# Antibody side chains at the interface with an Apiospora EthD domain-containing protein

The target is an EthD domain-containing protein from Apiospora.

Target sequence: MPAVAFAAYPKGAQMNLEYYQTKHVPWVFGLWQPYAKAYRLLQGGADSPYEVIIEIDLDHADDLAKANAQLTPEQAQAMQDDLANYSQKPPVFWVTDVVKTGSNSSTA

Starting antibody Fv, numbered sequentially along each chain: VH: EVQLVQSGAEVKKPGESLKISCKGSGYEFVVYFLAWVRQMPGKGLEWMGMILPLFLLLRYSPSFQGQVTISADKSITTAYLQWSSLKASDTAMYYCARRNLSDKEYNLYWGQGTLVTVSS VL: DIVMTQTPLSSPVTLGQPASISCRSSQSLVNTSGNNVLSWLQQRPGQPPRLLIYKASNRASGVPDRFSGSGAGTDFTLKISRVEAEDVGVYYCMQTVQFPLTFGGGTKVEIK

Co-folded model of the target and the binder:
């Protein structure tokens, strides 16, 4: 069953979005190959409890655990340490199953 | 000051469940890996696995995968090691340890240990 | 998994004499930064382990000068230049270059 991993950074994180989208995200997405399939980087509006959300597409909910299992100790620590380069606050992190997808178009 | 305080000694029978704890203080709990290490009586040290509470990143040693559950409660800065059904071979000293895995920080802090005894 | 082999298993030593402990790994312990990610731990009787040496040759804070580490790649040595009574215990090498993290089998240092 397809799945989506979320990282949501709360308001007040004061994100360095340029660093996040050009350095952190491409790097982590690369480390998570072949399990991370695509991502969407979302910026919250005025009413959003989150400043930034990233969605990462997976073939299965367990794939994030497999992606992380590929990391060396140095890589796992570096991924954790990079938070200080782009956010004042930690994200909330979770994984969901995709139970249904809908669209107004039946062709790409 | 960094401190890791573990729950007290346990005496159990085979088949019983158990959850032991390691409470961290004096540091930012969610941004450091916390590891569990087993030492069987008269034997050496074995790395069981670790958790990064921030991302709930879990890594188990293959020998312990599926045998124990490592978890954390960020609100009380506490990590847990849990068995659903104890065996006599689980009799050991269990340590928690906080470790940075980079080349930049070298400190390794240990809890005092929790002795678990499993016997009929 | 990286297998860590320590020798000797037991090292009885006269007070004031040197001790030498060997650790061999089944694979290189050099990380992507070029550092040898090998630690030495000391466990005194009845106590949790403590860090003595990190990155093969660097003494942790508060560790006496009589402890020294050397080696690279797959072969490492811990030396105690003059063994004191407080040095009795079991010494372990540990690698953190790849998961799972692994320890050597331990070397018991004791006064004869």
């Amino acid at each position: 069953m397809p799945a989506v991993a979320f990282a949501a950074y709360p308001k007040g994180a004061q994100m360095n979005l340029e660093y996040y989208q050009t350095k952190h995200v491409p790097w982590v997405f690369g480390l998570w190959q072949p399990y991370a399939k695509a991502y969407r980087l979302l910026q919250g509006g005025a009413d959003s409890p989150y400043e930034v959300i990233i969605e990462i597409d997976l073939d299965h909910a367990d794939d994030l655990a497999k992606a992380n299992a590929q990391l060396t100790p140095e890589q796992a620590q570096a991924m954790q340490d990079d938070l200080a380069n782009y956010s004042q606050k930690p994200p909330v992190f979770w994984v969901t199953d995709v139970v249904k997808t809908g669209s107004n178009s039946s062709t790409a | 000051e960094v401190q890791l305080v573990q729950s007290g000694a346990e005496v159990k029978k085979p088949g019983e469940s158990l959850k032991i704890s390691c409470k961290g203080s004096g540091y930012e709990f969610v941004v450091y890996f916390l590891a569990w290490v087993r030492q069987m009586p008269g034997k050496g040290l074995e790395w069981m696995g670790m958790i990064l509470p921030l991302f709930l990143l879990l890594r188990y040693s293959p020998s312990f995968q599926g045998q124990v559950t490592i978890s954390a409660d960020k609100s009380i800065t506490t990590a847990y090691l849990q068995w659903s059904s104890l065996k006599a071979s689980d009799t050991a000293m269990y340590y928690c340890a906080r470790r940075n895995l980079s080349d930049k920080e070298y400190n390794l802090y240990w809890g005092q240990g929790t002795l678990v005894t499993v016997s009929s | 998994d990286i297998v860590m082999t320590q020798t000797p298993l037991s090292s009885p030593v006269t007070l004031g004499q040197p001790a030498s402990i060997s650790c061999r790994s089944s694979q290189s312990l050099v990380n992507t930064s070029g550092n040898n990610v090998l630690s030495w731990l000391q466990q005194r009787p009845g106590q949790p382990p403590r860090l003595l040496i990190y990155k093969a040759s660097n003494r942790a804070s508060g560790v006496p000068d009589r402890f020294s580490g050397s080696g690279a790649g797959t072969d490492f040595t811990l030396k105690i230049s003059r063994v004191e009574a407080e040095d009795v215990g079991v010494y372990y090498c540990m690698q953190t270059v790849q998961f799972p993290l692994t320890f050597g089998g331990g070397t018991k240092v004791e006064i004869k």

All structures and binding effects described here are computed predictions rather than measurements.

## The CDR3 loops and CDR-H1 along the target helix

The first design changes L:phenylalanine 99 to leucine in CDR-L3 (L: and H: mark the antibody's light and heavy chains, and target residues have no prefix). The phenylalanine rests against Leu71, Thr72 and Pro73, where a target loop enters a helix. Predicted binding is reduced. The leucine cannot be placed with confidence, suggesting that this surface needs a broad ring to hold it. The starting sequence remains the template, the best design so far and the basis for the next.

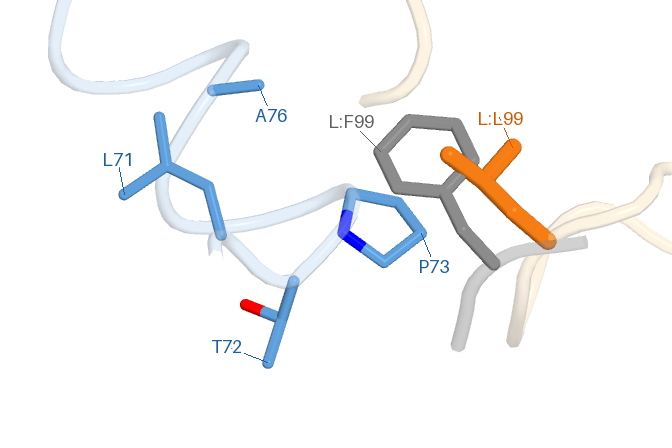
L:phenylalanine 99 to leucine, with the old side chain in gray, the new one in orange, and target Leu71, Thr72, Pro73 and Ala76 in blue. Each close-up shows one of several predicted models, with close polar atoms joined by dashes; a bond that most other predictions lack is treated as absent in the text.

In CDR-H3, the next edit takes H:arginine 99 to isoleucine. The arginine only grazes Gln77. Predicted affinity increases greatly, and this design becomes the template. The isoleucine has no lasting contact with the target, but H:Asn100 now hydrogen-bonds to Gln77 and H:Ser102 to Asp81. The benefit is probably indirect: replacing a long, charged side chain with a compact, branched one may settle the loop so that its neighbors reach the helix.

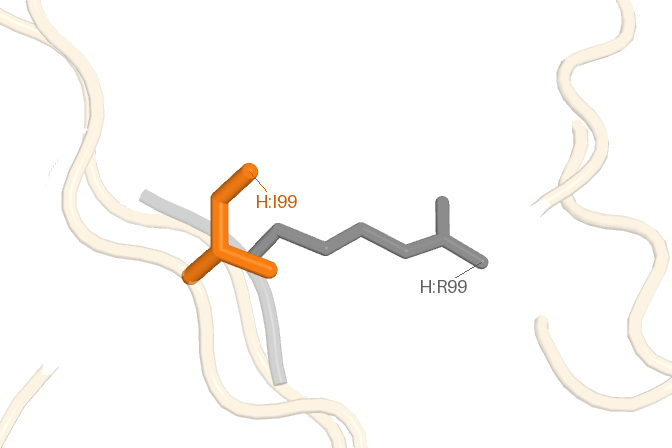
H:arginine 99 to isoleucine, with no target residue near enough to be drawn.

Changing H:phenylalanine 33 to proline replaces a CDR-H1 ring that lies against Ala76 and Gln77. The design ranks lower than the template. Proline keeps only the Gln77 contact, and the hydrogen bonds from H:Asn100 and H:Ser102 disappear, as does the backbone bond from L:Ser33 to Glu74. H:Leu54 and H:Phe55 gain packing against Gln80, and H:Leu101 against Pro73, but in this sequence context the gains apparently fail to offset the losses.

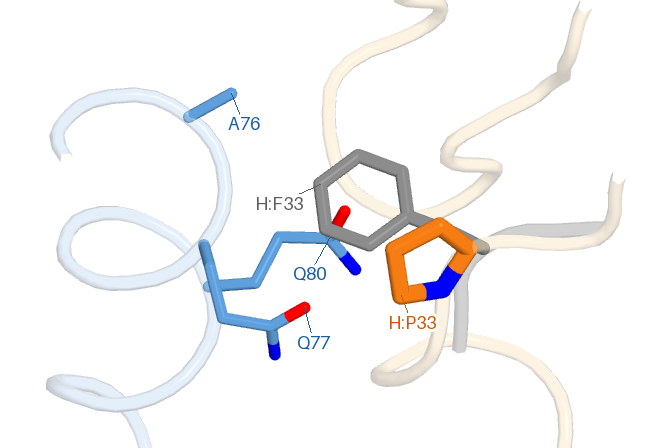
H:phenylalanine 33 to proline, beside target Ala76, Gln77 and Gln80.

One position earlier, the edit of H:tyrosine 32 to threonine shrinks a residue that just brushes Gln80. Predicted binding is essentially unchanged, and the template keeps its tyrosine. Threonine meets Gln80 just as lightly. H:Glu28 leaves Pro90 and H:Lys74 loses a hydrogen bond to the Phe93 backbone, which suggests that neither these contacts nor the ring contributes much.

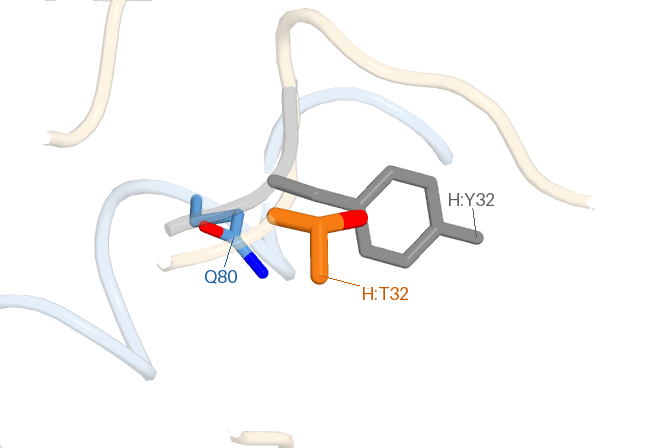
H:tyrosine 32 to threonine, beside target Gln80.

Back in CDR-L3, a design converts L:leucine 101 to phenylalanine. The leucine scarcely reaches Pro73. The edit is predicted to boost binding and enters the template. The phenylalanine sits against Pro73, while H:Leu54 gains contact with Gln80 and H:Phe55 with Asn68. Aromatic faces pair well with proline rings, and the larger side chain probably fills space that leucine leaves open.

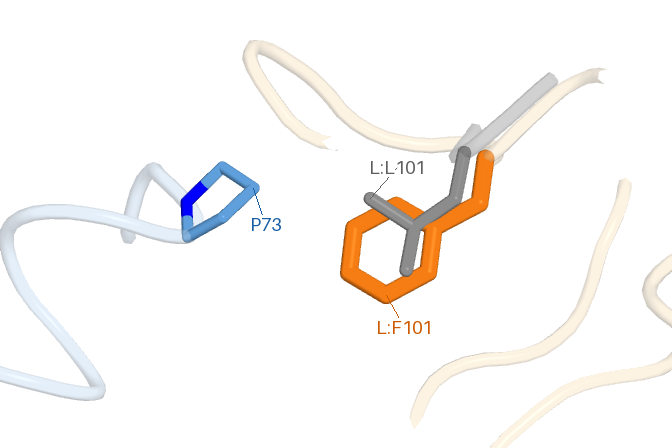
L:leucine 101 to phenylalanine, beside target Pro73.

The next design changes H:asparagine 100 to tyrosine in CDR-H3, where the asparagine hydrogen-bonds to Gln77. It is strongly disfavored by the calculation. Tyrosine lies against Gln77 and Asp81 and hydrogen-bonds to the latter, but CDR-H2 loosens: H:Leu54 leaves Gln80, and Asn68 loses both its packing with H:Phe55 and its bond to the H:Leu56 backbone. The bulky ring may win its local contacts by pushing the antibody out of position elsewhere.

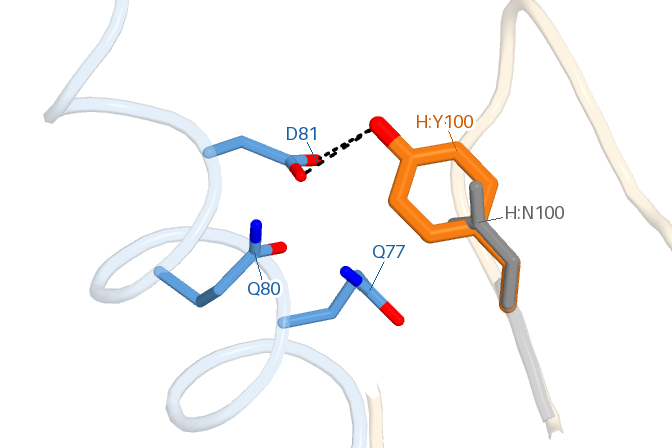
H:asparagine 100 to tyrosine, among target Gln77, Gln80 and Asp81.

## The nonpolar CDR-H2 loop and its surroundings

Within CDR-H2, changing H:leucine 54 to glycine removes a side chain that touches Gln80 and Pro91. Predicted affinity decreases. Glycine makes only glancing contact with Pro91 and Phe93. H:Phe55 exchanges Trp32, Asn68 and Met79 for Pro91, and H:Val31 gains Pro90. The leucine probably both fills space and steadies the loop, so that a flexible glycine lets the adjacent ring drift.

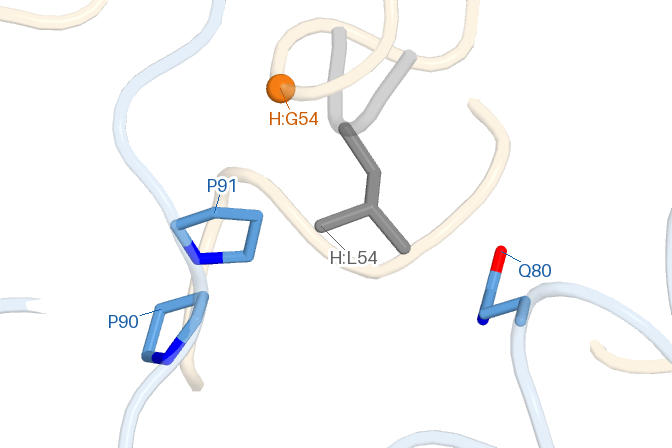
H:leucine 54 to glycine, near target Gln80, Pro90 and Pro91.

Three edits then come together: H:leucine 56 to asparagine, L:serine 33 to histidine and L:glutamine 98 to tryptophan. H:Leu56 nestles against Leu64, Phe93 and Trp94 and bonds through its backbone to Asn68; L:Ser33 in CDR-L1 hydrogen-bonds to Glu74; and L:Gln98 in CDR-L3 skims Pro73. The combination is predicted to diminish binding.

The asparagine makes no persistent contact, and H:Leu54 and H:Phe55 lose some packing. The histidine retains a side-chain bond to Glu74 without the backbone bond, and both it and L:Thr32 lie against that glutamate, while the tryptophan reaches Thr72. Placing a polar amide at a hydrophobic patch is a plausible cause of the decline, although no design isolates it.

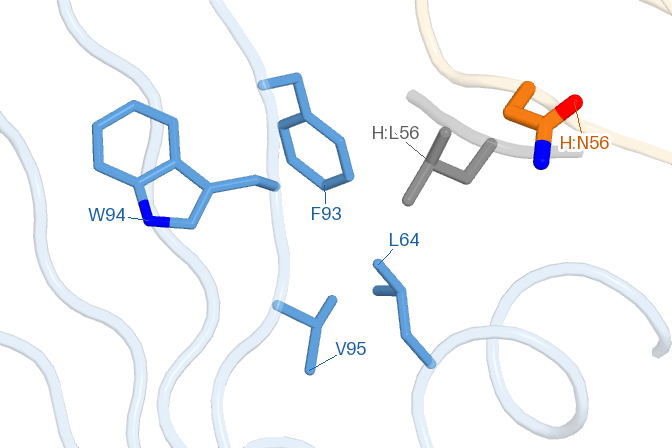
H:leucine 56 to asparagine, near target Leu64, Phe93, Trp94 and Val95.

Another combination changes H:asparagine 100 to histidine, H:leucine 101 to glutamine and L:phenylalanine 99 to valine. In the template, both CDR-H3 residues hydrogen-bond to Gln77, the leucine through its backbone while also packing there, and L:Phe99 covers Thr72 and Pro73. Predicted binding is sharply reduced.

Histidine touches and hydrogen-bonds to Gln77 and Asp81, glutamine keeps only the backbone bond, and valine hardly reaches Pro73. H:Phe33 also leaves Gln77, and H:Phe55 leaves Asn68 and Phe93. The result agrees with the earlier penalties for adding a ring at H:Asn100 and removing one at L:Phe99, but each edit's share is unknown.

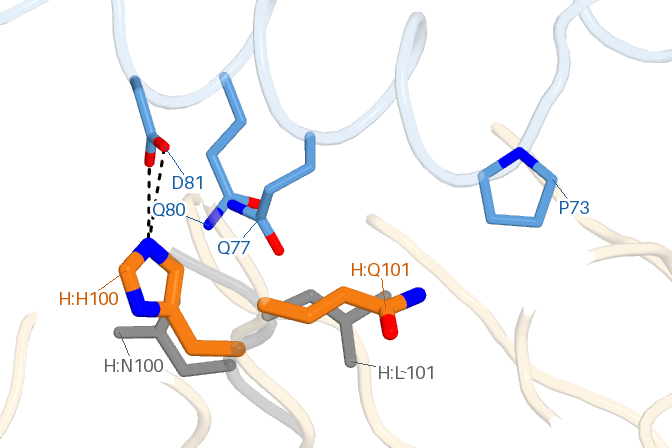
H:asparagine 100 to histidine and H:leucine 101 to glutamine, with target Pro73, Gln77, Gln80 and Asp81.

Farther along CDR-H3, the edit of H:glutamate 105 to aspartate shortens an acidic residue that has no stable partner on the target. The design ranks about level with the template, which is retained. Aspartate likewise finds no partner and preserves the charge, which may explain the tolerance. The H:Phe55 contact with Trp32 and the L:Ser33 backbone bond to Glu74 lapse at no evident cost.

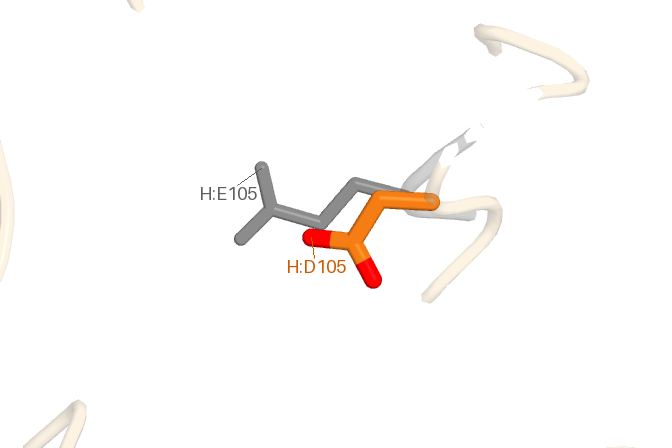
H:glutamate 105 to aspartate, with no target residue within drawing range.

Returning to CDR-H2, a design changes H:leucine 57 to glutamine, at a position that leans on Asn68. The calculation disfavors it. Glutamine still touches Asn68, and H:Arg59 gains a hydrogen bond to that residue's backbone, but H:Leu54 loses Gln80 and H:Phe55 loses Trp32 and Asn68. A more flexible, polar side chain may support the loop's nonpolar cluster less well.

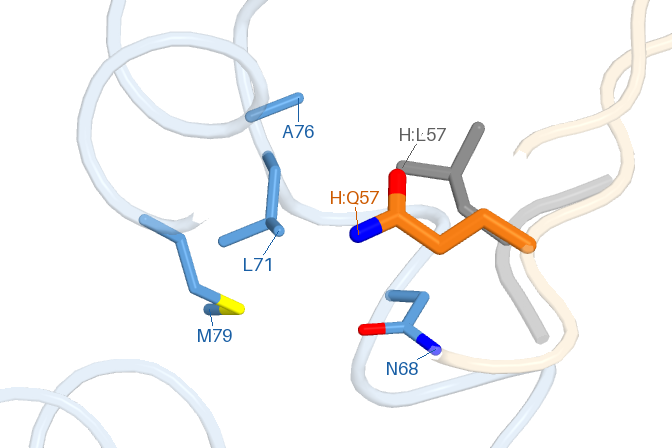
H:leucine 57 to glutamine, near target Asn68, Leu71, Ala76 and Met79.

In the same loop, the edit of H:leucine 52 to lysine puts a charge where a nonpolar side chain meets Gln80. Predicted affinity decreases. Lysine only brushes Ala76 and Gln80, and packing is lost between H:Phe33 and Gln77, H:Leu54 and Gln80, and H:Phe55 and Asn68. With no acidic partner among its contacts, the charge is probably costly to bury.

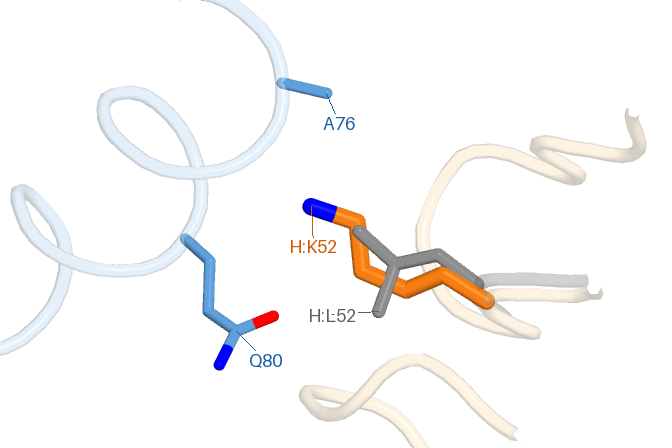
H:leucine 52 to lysine, beside target Ala76 and Gln80.

## CDR-H1 and the light-chain contacts

The next design combines H:phenylalanine 33 to proline and H:leucine 34 to isoleucine in CDR-H1 with H:proline 53 to leucine in CDR-H2. Of the old residues, only the phenylalanine steadily engages the target, at Ala76 and Gln77. Predicted binding is improved, and all three edits pass into the template.

H:Pro33 grazes Gln80, H:Leu53 grazes Phe93, and H:Ile34 has no regular target contact. H:Val31 gains Pro90, while H:Ser102 stops packing against Gln77. These contacts do not readily explain the gain. Since H:Pro33 alone is disfavored in an earlier template, its effect may depend on its surroundings, perhaps through a joint reshaping of the two loops.

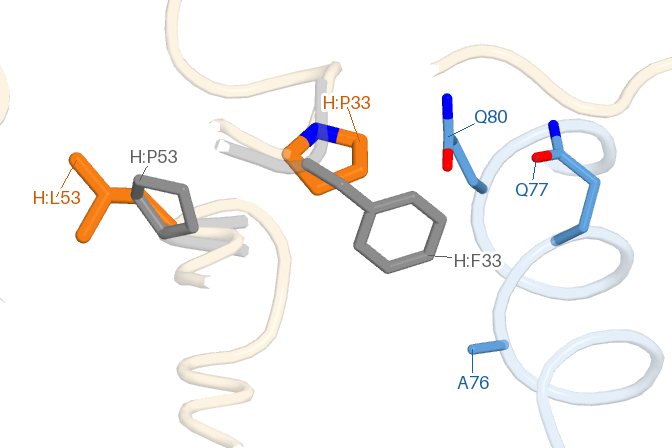
H:phenylalanine 33 to proline and H:proline 53 to leucine, with target Ala76, Gln77 and Gln80.

On this template, changing L:phenylalanine 99 to tyrosine adds a hydroxyl to the ring covering Thr72 and Pro73. Predicted affinity holds about steady, and the edit is not carried forward. Tyrosine makes the same contacts. Set beside the leucine and valine variants, this suggests that the aromatic ring is the important feature.

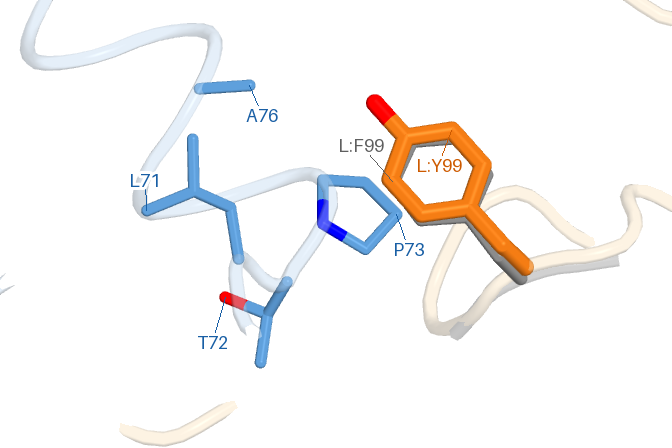
L:phenylalanine 99 to tyrosine, near target Leu71, Thr72, Pro73 and Ala76.

In CDR-L1, the edit of L:serine 33 to glycine alters a residue that hydrogen-bonds to Glu74 through both backbone and side chain. The calculation shows no clear preference, so serine stays. Glycine preserves the backbone bond. The hydroxyl seems dispensable, perhaps because L:Thr32 also holds the glutamate.

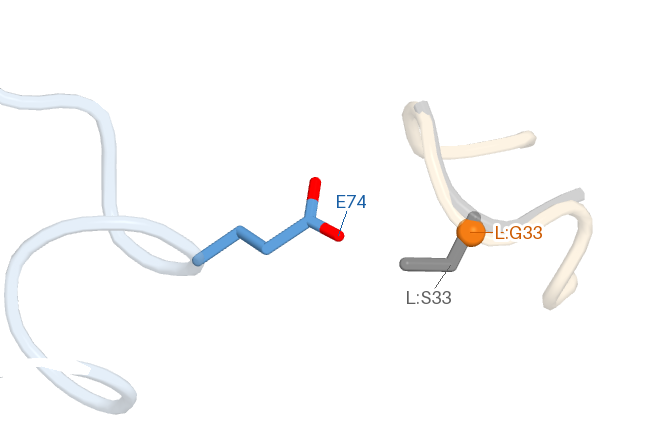
L:serine 33 to glycine, beside target Glu74.

Changing H:valine 31 to isoleucine enlarges a CDR-H1 residue that rests on Leu83 and Pro90 and bonds through its backbone to Gln80. Predicted binding is effectively unchanged, and the template stands. Isoleucine reproduces these interactions, its extra carbon apparently finding nothing more to cover.

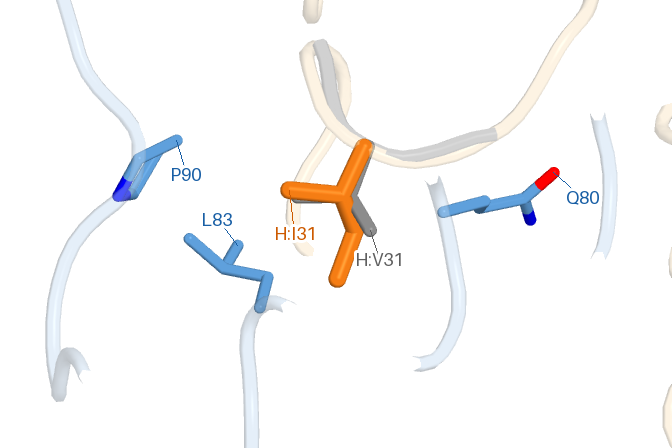
H:valine 31 to isoleucine, among target Gln80, Leu83 and Pro90.

## The interface as a whole

The best design overall carries H:phenylalanine 33 to proline, H:leucine 34 to isoleucine, H:proline 53 to leucine, H:arginine 99 to isoleucine and L:leucine 101 to phenylalanine. It ranks far higher than the start, and its interface is predicted with confidence.

Its sequence is: VH: EVQLVQSGAEVKKPGESLKISCKGSGYEFVVYPIAWVRQMPGKGLEWMGMILLLFLLLRYSPSFQGQVTISADKSITTAYLQWSSLKASDTAMYYCARINLSDKEYNLYWGQGTLVTVSS VL: DIVMTQTPLSSPVTLGQPASISCRSSQSLVNTSGNNVLSWLQQRPGQPPRLLIYKASNRASGVPDRFSGSGAGTDFTLKISRVEAEDVGVYYCMQTVQFPFTFGGGTKVEIK

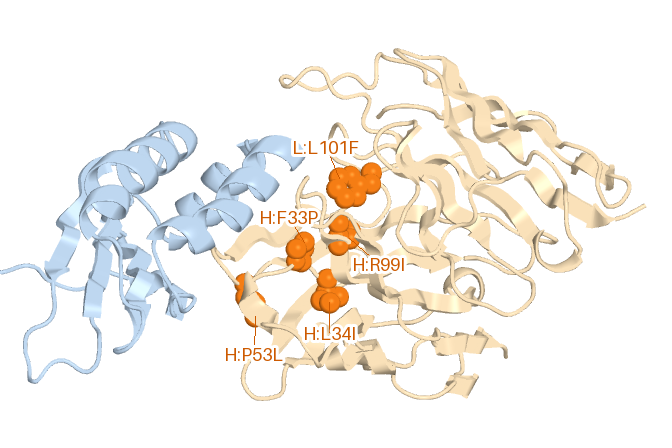
The whole final complex, with the target in pale blue, the antibody in pale orange, and side chains that differ from the start as orange spheres.

Against this target, the predictions favor a hydrophobic CDR-H2. H:Phe55 spans Trp32, Ala76, Met79 and Phe93, H:Leu56 covers Leu64, Phe93 and Trp94, and both bond to Asn68 through their backbones. H:Leu54 and H:Leu57 flank them, while H:Arg59 hydrogen-bonds to the backbone of Ala69 and Leu71.

Along the helix, the favored arrangement has a small amide at H:Asn100 and the backbone of H:Leu101 bonding to Gln77, with isoleucine rather than arginine just before them. Pro73 is best met by aromatic rings: L:Phe101 together with L:Phe99 or L:Tyr99. CDR-L1 supplies hydrogen bonds to Glu74, and either H:Val31 or H:Ile31 suits Leu83 and Pro90.

The predictions argue against replacing the CDR-H2 leucines with glycine or with polar or charged residues, putting a bulky ring in place of H:Asn100, or trading L:Phe99 for a smaller aliphatic side chain. They support H:Pro33 only in the design that also carries H:Ile34 and H:Leu53. New local contacts tend to be disfavored when they come at the expense of CDR-H2 packing.